Interviewer: The target is LptA, the periplasmic component of the lipooligosaccharide transport system, from Campylobacterales; the sequence here may be one domain of it.
Target sequence: MKKLFILLFFTASILMATSNKLIIDAKKFEGNDGKGVSIFTGDVKLRKQQDKLDSDRLEVYMSKKNANQKRVPLRYVAIGNVTFTIISQNNKQYEGKGNKVIYYPQEDRYVIIGNGFIKEKVEDRKVYGDKIFIDQKTGEAKVNGTDNKPVRFIINLEDNKKDNGTKK
Starting minibinder: DDDDDEEQRVRIEIEQKGDRVKVKVKVTVKNDDDKEEATVEFESNKNGDAKVHFSGDTSAIVKQVLQAYFMARFLSVQ

Folding the sequences together gives this model.
């Protein structure tokens, strides 16, 4: 019964079998069934648990539609004045910025492109680069710079920085 | 800003509680003195039972509802 296409299920394999909620706010939404892409534009705000992302535009790419195969999100592409906050499994908090941010949900991997910046808040570690790769499963990060903007790492050396040594 | 003072917001919520999946699409259009709002809500369970609920005035936001339906149709590959 093809009339069941009115029934909509917007779920990848739910990794969180709890009351987790994904909310996307935007001024405009466009979908393209043939291309498997959804586009949000205008003050885009994505919220999932404690994770946050803001951008001018968000594109969601889904796997190809094949008979009897479940479509899953392949990547989320945030474009324009991107900012985000995420909390990793080991309870570290990251803030980040960039011109473009790509999230690959199947690999739990992030790529920050263009004027990239990420800060780990507990240890106050900062990384600047043109392209920043973050693998949430391994905790690995890689950073590339450009000729005009080399990679910059800023860390607090062993002065046991709790709020007392880095204020200011 | 040449959009005839129309202010539009789209919210998509996806929630899973156990075997139930709920998808809610809400479109709000504010135009000077008027505010129009339409909601499409879908819910399913593990037995294959599914519900669709429409509320509000959909005539002013048909395009947005159709686009959300196309996106959700991709994701409804159950």
């Amino acid at each position: 019964m093809k009339k069941l296409f009115i029934l909509l299920f917007f779920t990848a394999s739910i990794l969180m079998a709890t009351s987790n909620k994904l909310i996307i706010d935007a001024k405009k939404f466009e979908g393209n069934d043939g291309k498997g892409v959804s586009i949000f534009t205008g003050d885009v705000k994505l919220r999932k648990q404690q994770d946050k992302l803001d951008s001018d535009r968000l594109e969601v790419y889904m796997s190809k539609k094949n008979a009897n195969q479940k479509r899953v999100p392949l990547r989320y592409v945030a474009i324009g004045n991107v900012t985000f906050t995420i909390i990793s499994q080991n309870n570290k908090q990251y803030e980040g910025k960039g011109n473009k941010v790509i999230y690959y949900p199947q690999e739990d991997r992030y790529v920050i492109i263009g004027n990239g910046f990420i800060k780990e808040k507990v240890e106050d570690r900062k990384v600047y680069g043109d392209k920043i790769f973050i693998d949430q499963k391994t905790g690995e990060a890689k950073v590339n710079g450009t000729d005009n903007k080399p990679v910059r790492f800023i860390i607090n050396l062993e002065d046991n920085k709790k709020d007392n040594g880095t204020k200011k | 800003d040449d959009d005839d003072d129309e202010e539009q917001r789209v919210r998509i919520e996806i929630e899973q509680k156990g075997d139930r999946v709920k998808v809610k699409v809400k479109v709000t259009v504010k135009n000077d003195d008027d505010k129009e709002e339409a909601t499409v809500e879908f819910e399913s369970n593990k037995n294959g039972d599914a519900k669709v609920h429409f509320s509000g005035d959909t005539s002013a936001i048909v395009k947005q509802v159709l686009q959300a339906y196309f996106m959700a149709r991709f994701l409804s590959v159950q």
Every structure and every outcome discussed here is computed; nothing has been measured in a laboratory. The first design has three substitutions: arginine in place of Ile12 on the binder's first strand, phenylalanine in place of Ala50 on its fourth strand, and phenylalanine in place of Ser76 on its helix. How does it fare?

Designer: It ranks far worse than the starting design, which remains the incumbent. In the incumbent, Ile12 pairs backbone to backbone with the target's Ile24 and rests its side chain against the target's Phe29 and Phe40. Ala50 only grazes the target's Leu7, and Ser76 has no steady contact. The new model is too uncertain to show replacement contacts. A charged arginine probably suits that greasy spot poorly, but the three changes come together, so the blame can't be assigned.

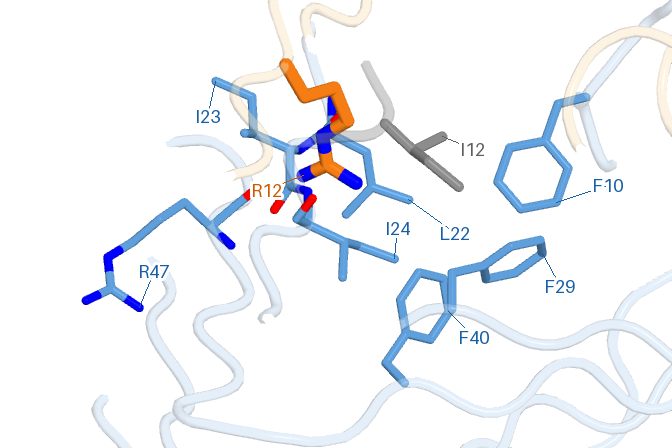
Arginine in place of Ile12, laid onto the earlier pose, near the target's Ile24, Phe29 and Phe40; old side chain gray, new one orange, target residues blue. Only one of the repeated predictions is pictured each time, with dashes for its possible hydrogen bonds; the text counts only contacts that most of the models share.

Interviewer: Next, a single substitution: threonine in place of Asn31, on the second strand.

Designer: Predicted affinity is essentially unchanged, and the incumbent stays. Neither Asn31 nor Thr31 has a steady contact with the target. The modelled placement of the binder moves somewhat, but a swap between two small polar side chains away from the interface probably has little to act on.

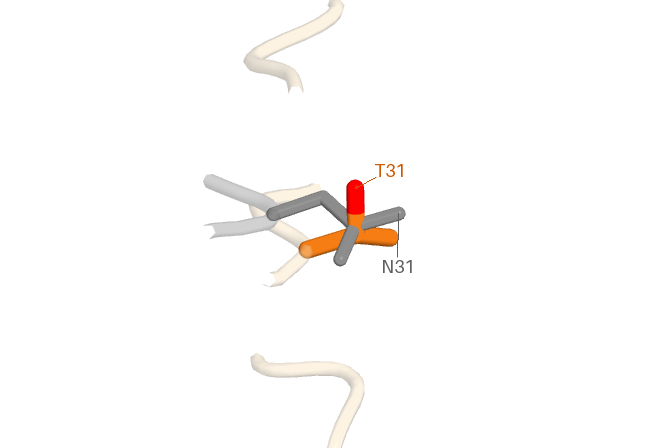
Threonine in place of Asn31, with no target residue close enough to be drawn.

Interviewer: Now four together: leucine in place of Val10, tyrosine in place of Arg11 and valine in place of Ile14, all on the first strand, plus phenylalanine in place of Ala68 on the helix.

Designer: This one scores below the incumbent, which is kept. Val10 pairs through its backbone with the target's Ala26 and lies against Lys28 and Phe29. Arg11 forms a salt bridge with the target's Asp25, Ile14 pairs with and covers Leu22, and Ala68 sits on Phe29. The variant's pose can't be trusted, so which of these contacts fail, and which substitution matters, stays open.

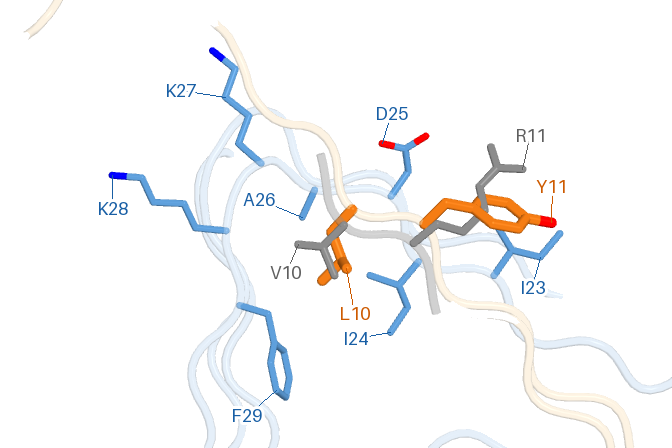
Leucine in place of Val10 and tyrosine in place of Arg11, near the target's Asp25, Ala26, Lys28 and Phe29.

Interviewer: The same strand positions change again: glycine in place of Val10, valine in place of Arg11, threonine in place of Ile14. On the helix, alanine replaces Met71.

Designer: The calculation strongly disfavors it, and the incumbent stands. Met71 fills space against the target's Ser38 and Phe40, and the strand residues have the roles just described. Every one of the four replacements is smaller than the original, so lost contact area is a plausible cause. Again the model gives no reliable pose, and the effects can't be separated.

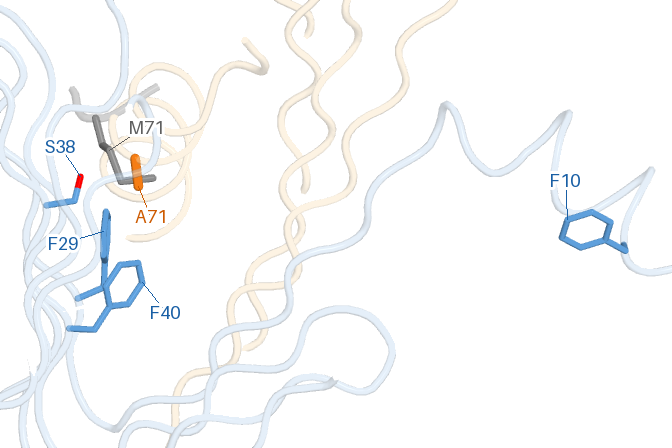
Alanine in place of Met71, near the target's Phe29, Ser38 and Phe40.

Interviewer: Tyrosine in place of Arg11 returns, now with glycine in place of Ala68 on the helix and glutamate in place of Gln78 in the loop after it.

Designer: It scores level with the incumbent, which is not replaced. Tyr11 still covers the target's Ile23 but gives up the salt bridge to Asp25, and Gly68 hardly reaches Phe29. Residue 78 has no steady contact either way. As the pose moves, the binder's Arg9 forms its own salt bridge with Asp25, which may make up for the one lost at position 11.

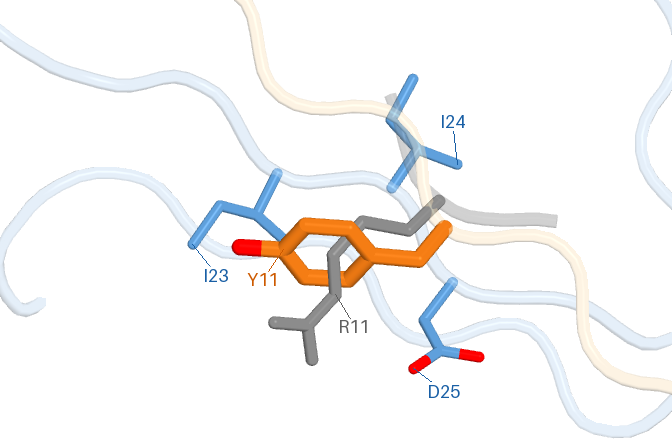
Tyrosine in place of Arg11, near the target's Ile23, Ile24 and Asp25.

Interviewer: Then glutamine in place of Arg9 and valine in place of Ile14 on the first strand, with isoleucine in place of Leu75 on the helix.

Designer: No real change in predicted affinity, so the incumbent holds. Gln9 touches the target's Ala26 and Lys27 as lightly as Arg9 does. Val14 keeps the backbone pairing with Leu22 but loses the side-chain packing, probably because it is shorter. Ile75 gains faint contacts with Leu22, Met62 and Tyr76, while the binder's Met71 comes away from Ser38.

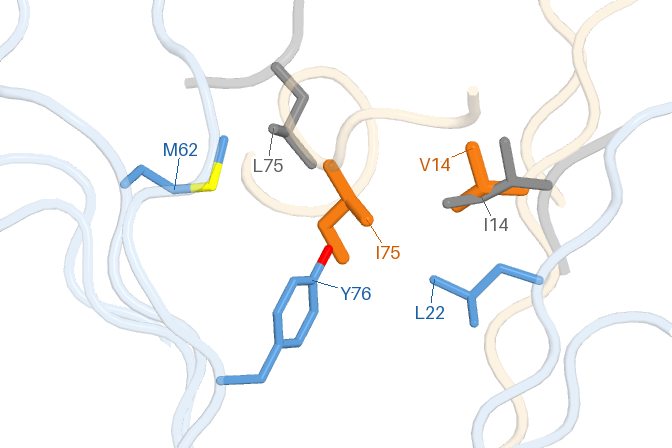
Isoleucine in place of Leu75 and valine in place of Ile14, with the old binder laid onto the new pose, near the target's Leu22, Met62 and Tyr76.

Interviewer: Three helix positions now: tyrosine in place of Phe70, aspartate in place of Phe74 and asparagine in place of Val77.

Designer: Predicted affinity increases, and this design becomes the incumbent. Tyr70 settles against the target's Asp33, which Phe70 only grazes. Asp74 keeps Phe74's contact with the target's Arg71 and adds a salt bridge, despite lying near the like-charged Asp33. Asn77 makes a hydrogen bond to Lys70 through its own backbone. Elsewhere, the side chains of Gln67 and Gln78 now bond to the backbones of Asp33 and Arg71. Polar groups probably suit this polar edge of the target, though no single substitution can claim the gain.

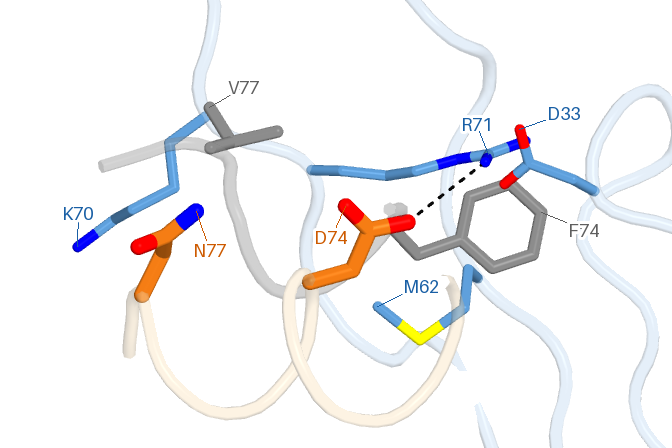
Aspartate in place of Phe74 and asparagine in place of Val77, with the old binder laid onto the new pose, near the target's Asp33, Lys70 and Arg71.

Interviewer: On that new incumbent, isoleucine replaces Ala68 on the helix, alone.

Designer: It ranks worse, and the incumbent is unchanged. Ile68 still lies on the target's Phe29, as Ala68 does. The losses are next door: Gln67 drops its hydrogen bond to the backbone of Asp33, and Met71 loses touch with Ser38. The bulkier side chain may crowd the helix away from those contacts.

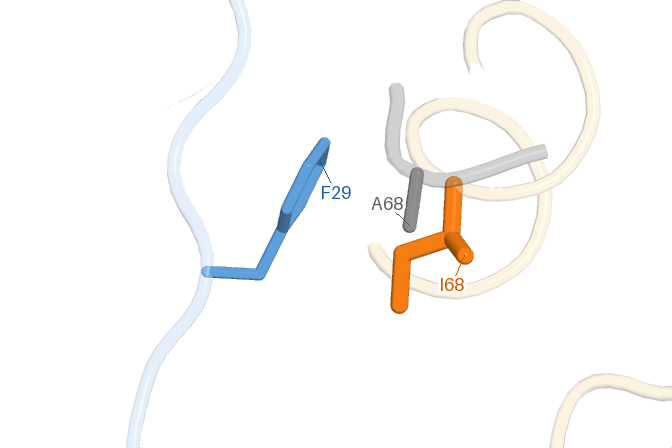
Isoleucine in place of Ala68, near the target's Phe29.

Interviewer: Another single substitution: histidine in place of Arg9, on the first strand.

Designer: This is favored by the calculation, and it is carried forward. Arg9 makes only light contact with the target's Ala26, Lys27 and Asp43, whereas His9 forms a hydrogen bond to Asp25. That bond may explain the gain, since Gln9, which lacks it, brought no benefit in its earlier group. The cost is Gln8's contact with Lys27.

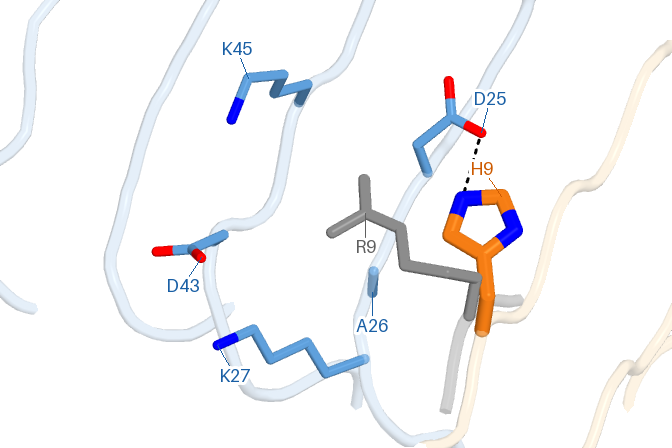
Histidine in place of Arg9, near the target's Asp25, Ala26, Lys27 and Asp43.

Interviewer: Four at once on top of that: threonine in place of Glu6 in the leading loop, isoleucine in place of Gln16 on the first strand, and on the helix isoleucine in place of Ala68 and phenylalanine in place of Met71.

Designer: It scores above the incumbent and takes its place. Phe71 keeps Met71's contacts with the target's Phe29, Ser38 and Phe40 and adds Val60, a good match for a large aromatic side chain. Ile16 retains the backbone pairing with Asn20, Ile68 stays on Phe29, and residue 6 touches nothing steadily. Gln64 loses its contacts with Phe29, and Gln67 leaves Gly31. Ile68 ranked worse alone, so its neighbors may matter, but the group can't be split.

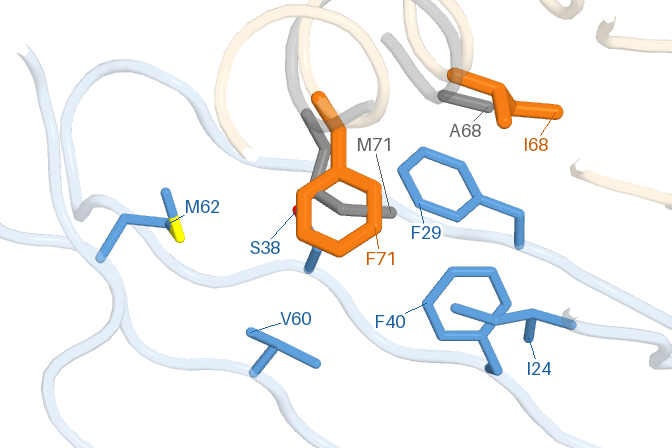
Phenylalanine in place of Met71 and isoleucine in place of Ala68, near the target's Phe29, Ser38, Phe40 and Val60.

Interviewer: From here, tryptophan in place of Gln8 and glutamine in place of Glu15, both on the first strand, with isoleucine in place of Leu75 on the helix.

Designer: Predicted affinity is far lower, so the incumbent remains. Trp8 sits more loosely by the target's Lys27 than Gln8 does. Gln15 still covers Lys21 but loses Glu15's hydrogen bond to Ser19, and it has no negative charge to offer that lysine. Ile75 trades Pro73 for Met62. Any of these could contribute.

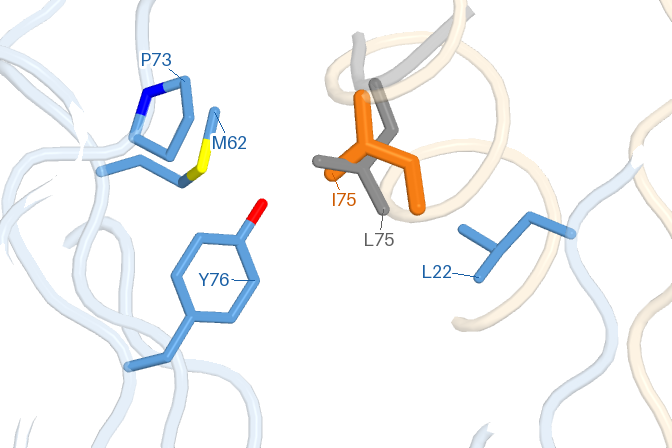
Isoleucine in place of Leu75, near the target's Met62 and Pro73.

Interviewer: Leucine in place of Ile14 on the strand; glutamine in place of Phe71 and leucine in place of Asp74 on the helix; phenylalanine in place of Gln78 in the final loop.

Designer: The calculation ranks it far worse, and the incumbent is kept. Leu14 preserves the pairing and packing at the target's Leu22. Gln71, however, is left with Phe29 and Gly31, losing Ser38, Phe40 and Val60. Phe78 can't replace Gln78's side-chain hydrogen bond to the backbone of Arg71, and Leu74 lands against the charged Asp33. A polar side chain in the greasy pocket is a likely problem, but not an isolated one.

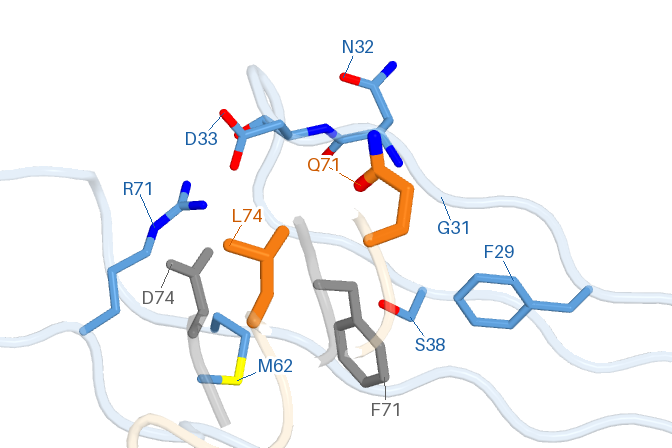
Glutamine in place of Phe71 and leucine in place of Asp74, near the target's Phe29, Gly31, Asp33 and Ser38.

Interviewer: Histidine in place of Gln8 and phenylalanine in place of Glu15 on the first strand, and glutamate in place of Gln67 on the helix.

Designer: It falls far below the incumbent, which stays. His8 loosens the contact with the target's Lys27. Phe15 still lies on Lys21 but, being nonpolar, can't keep Glu15's hydrogen bond to Ser19. Glu67 moves from a light touch on Phe29 to Gly31. Position 15 has now lost that bond in two poor designs, each time in company.

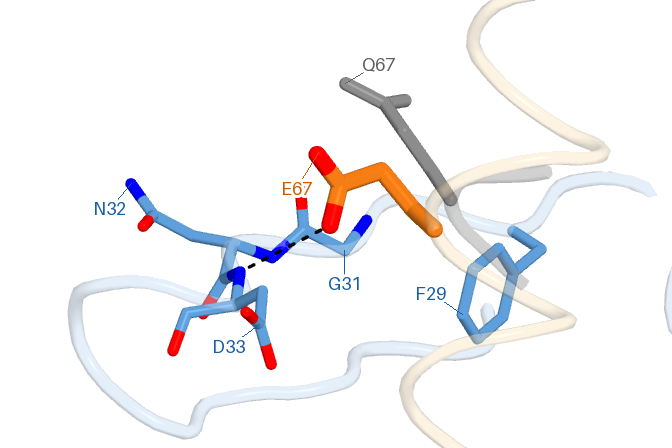
Glutamate in place of Gln67, near the target's Phe29 and Gly31.

Interviewer: Just one this time: leucine in place of Phe71, on the helix.

Designer: Predicted affinity decreases sharply, and the incumbent holds. Here the effect is isolated. Leu71 reaches the target's Phe40 and Met62 but loses Phe29, Ser38 and Val60. Leucine is greasy too, so the likely shortfall is size and aromatic surface.

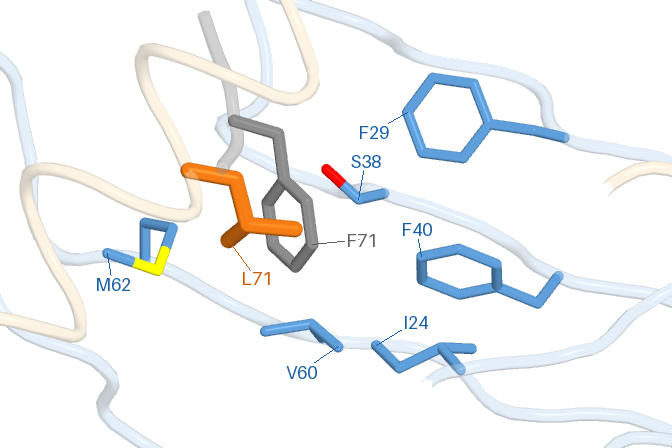
Leucine in place of Phe71, near the target's Phe29, Ser38, Phe40, Val60 and Met62.

Interviewer: Another lone substitution: lysine in place of Glu13, on the first strand.

Designer: Strongly disfavored by the calculation; the incumbent is retained. Glu13 lies lightly by the target's Lys21, Leu22 and Ile23. Lys13 touches Lys21 and Ile23 more firmly, but it sets positive charge beside positive charge, and that repulsion probably outweighs the extra contact.

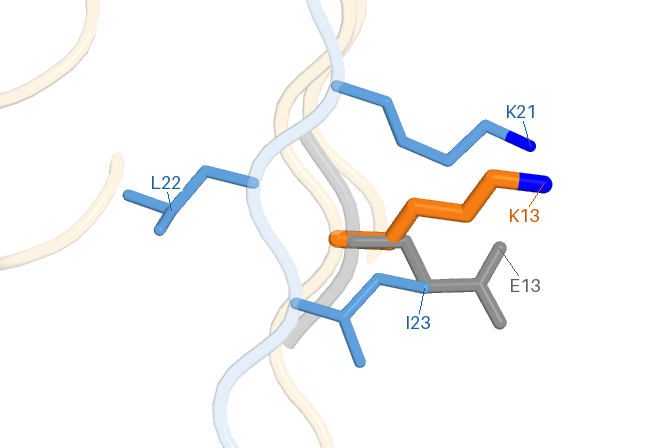
Lysine in place of Glu13, near the target's Lys21, Leu22 and Ile23.

Interviewer: And glutamine at the same position, in place of Glu13?

Designer: It too ranks far worse, leaving the incumbent in place. The contacts don't account for it: Gln13 rests on the target's Ile23, and Gln64 even gains a hydrogen bond to the backbone of Phe29. What glutamine lacks is the negative charge near Lys21, which would fit both results at this position.

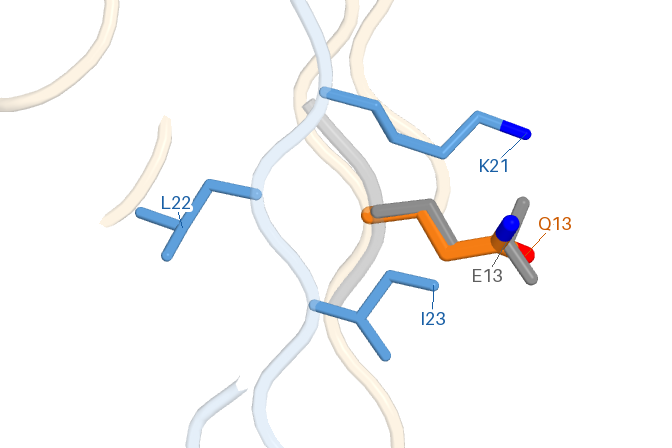
Glutamine in place of Glu13, near the target's Lys21, Leu22 and Ile23.

Interviewer: Valine in place of Ile12 and glycine in place of Ile14 on the strand, with methionine in place of both Leu75 on the helix and Gln78 in the loop.

Designer: Its predicted affinity is far lower, and the incumbent is not displaced. Ile12 covers the target's Phe40, Ile14 covers Leu22, Leu75 meets Pro73, and Gln78 bonds to the backbone of Arg71. The model offers no dependable pose for the variant. Trimming two greasy strand residues probably hurts, but the four effects remain tangled.

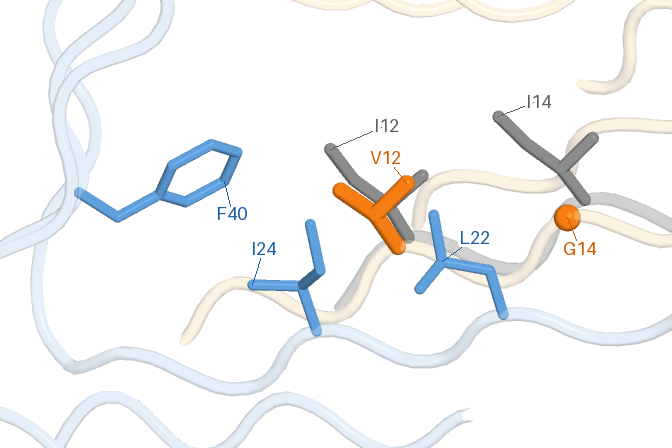
Valine in place of Ile12 and glycine in place of Ile14, near the target's Leu22, Ile24 and Phe40.

Interviewer: Which design is the overall best, then?

Designer: The one with threonine at 6, histidine at 9, isoleucine at 16 and 68, tyrosine at 70, phenylalanine at 71, aspartate at 74 and asparagine at 77. It is predicted to rank far better than the start.
Final design: DDDDDTEQHVRIEIEIKGDRVKVKVKVTVKNDDDKEEATVEFESNKNGDAKVHFSGDTSAIVKQVLQIYYFARDLSNQ

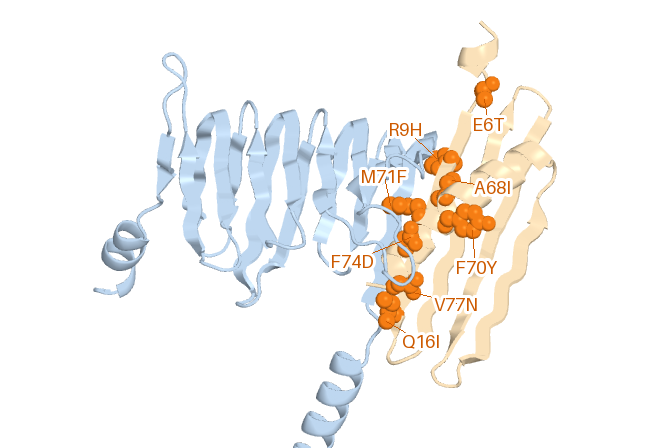
The whole final complex, with the target pale blue, the binder pale orange, and side chains that differ from the start as orange spheres.

Interviewer: So what does this target want from a binder?

Designer: The predictions favor a binder strand that pairs with the target's stretch from Asn20 to Ala26. Along it, positions 12 and 14 favor greasy side chains facing Phe40 and Leu22. Valine at 14 is tolerated in one group, while arginine at 12 and glycine or threonine at 14 appear only in poor ones.

Position 13 wants a negative charge near Lys21; both single replacements there rank far worse. Glutamate at 15 looks worth keeping for Ser19 and Lys21, though it was never tested alone. Near Asp25, histidine at 9 helps by itself. Arg11 offers a salt bridge, but tyrosine there can be tolerated when Arg9 compensates.

On the helix, position 71 wants a large aromatic side chain among Phe29, Ser38, Phe40 and Val60, and even leucine falls well short. Isoleucine at 68 depends on its surroundings. By Asp33, Lys70 and Arg71, the favored group is polar: Tyr70, Asp74 and Asn77, with Gln78 bonding to Arg71's backbone. The things to avoid are positive charge beside Lys21, a small or polar residue at 71 and, more tentatively, greasy replacements for Gln78.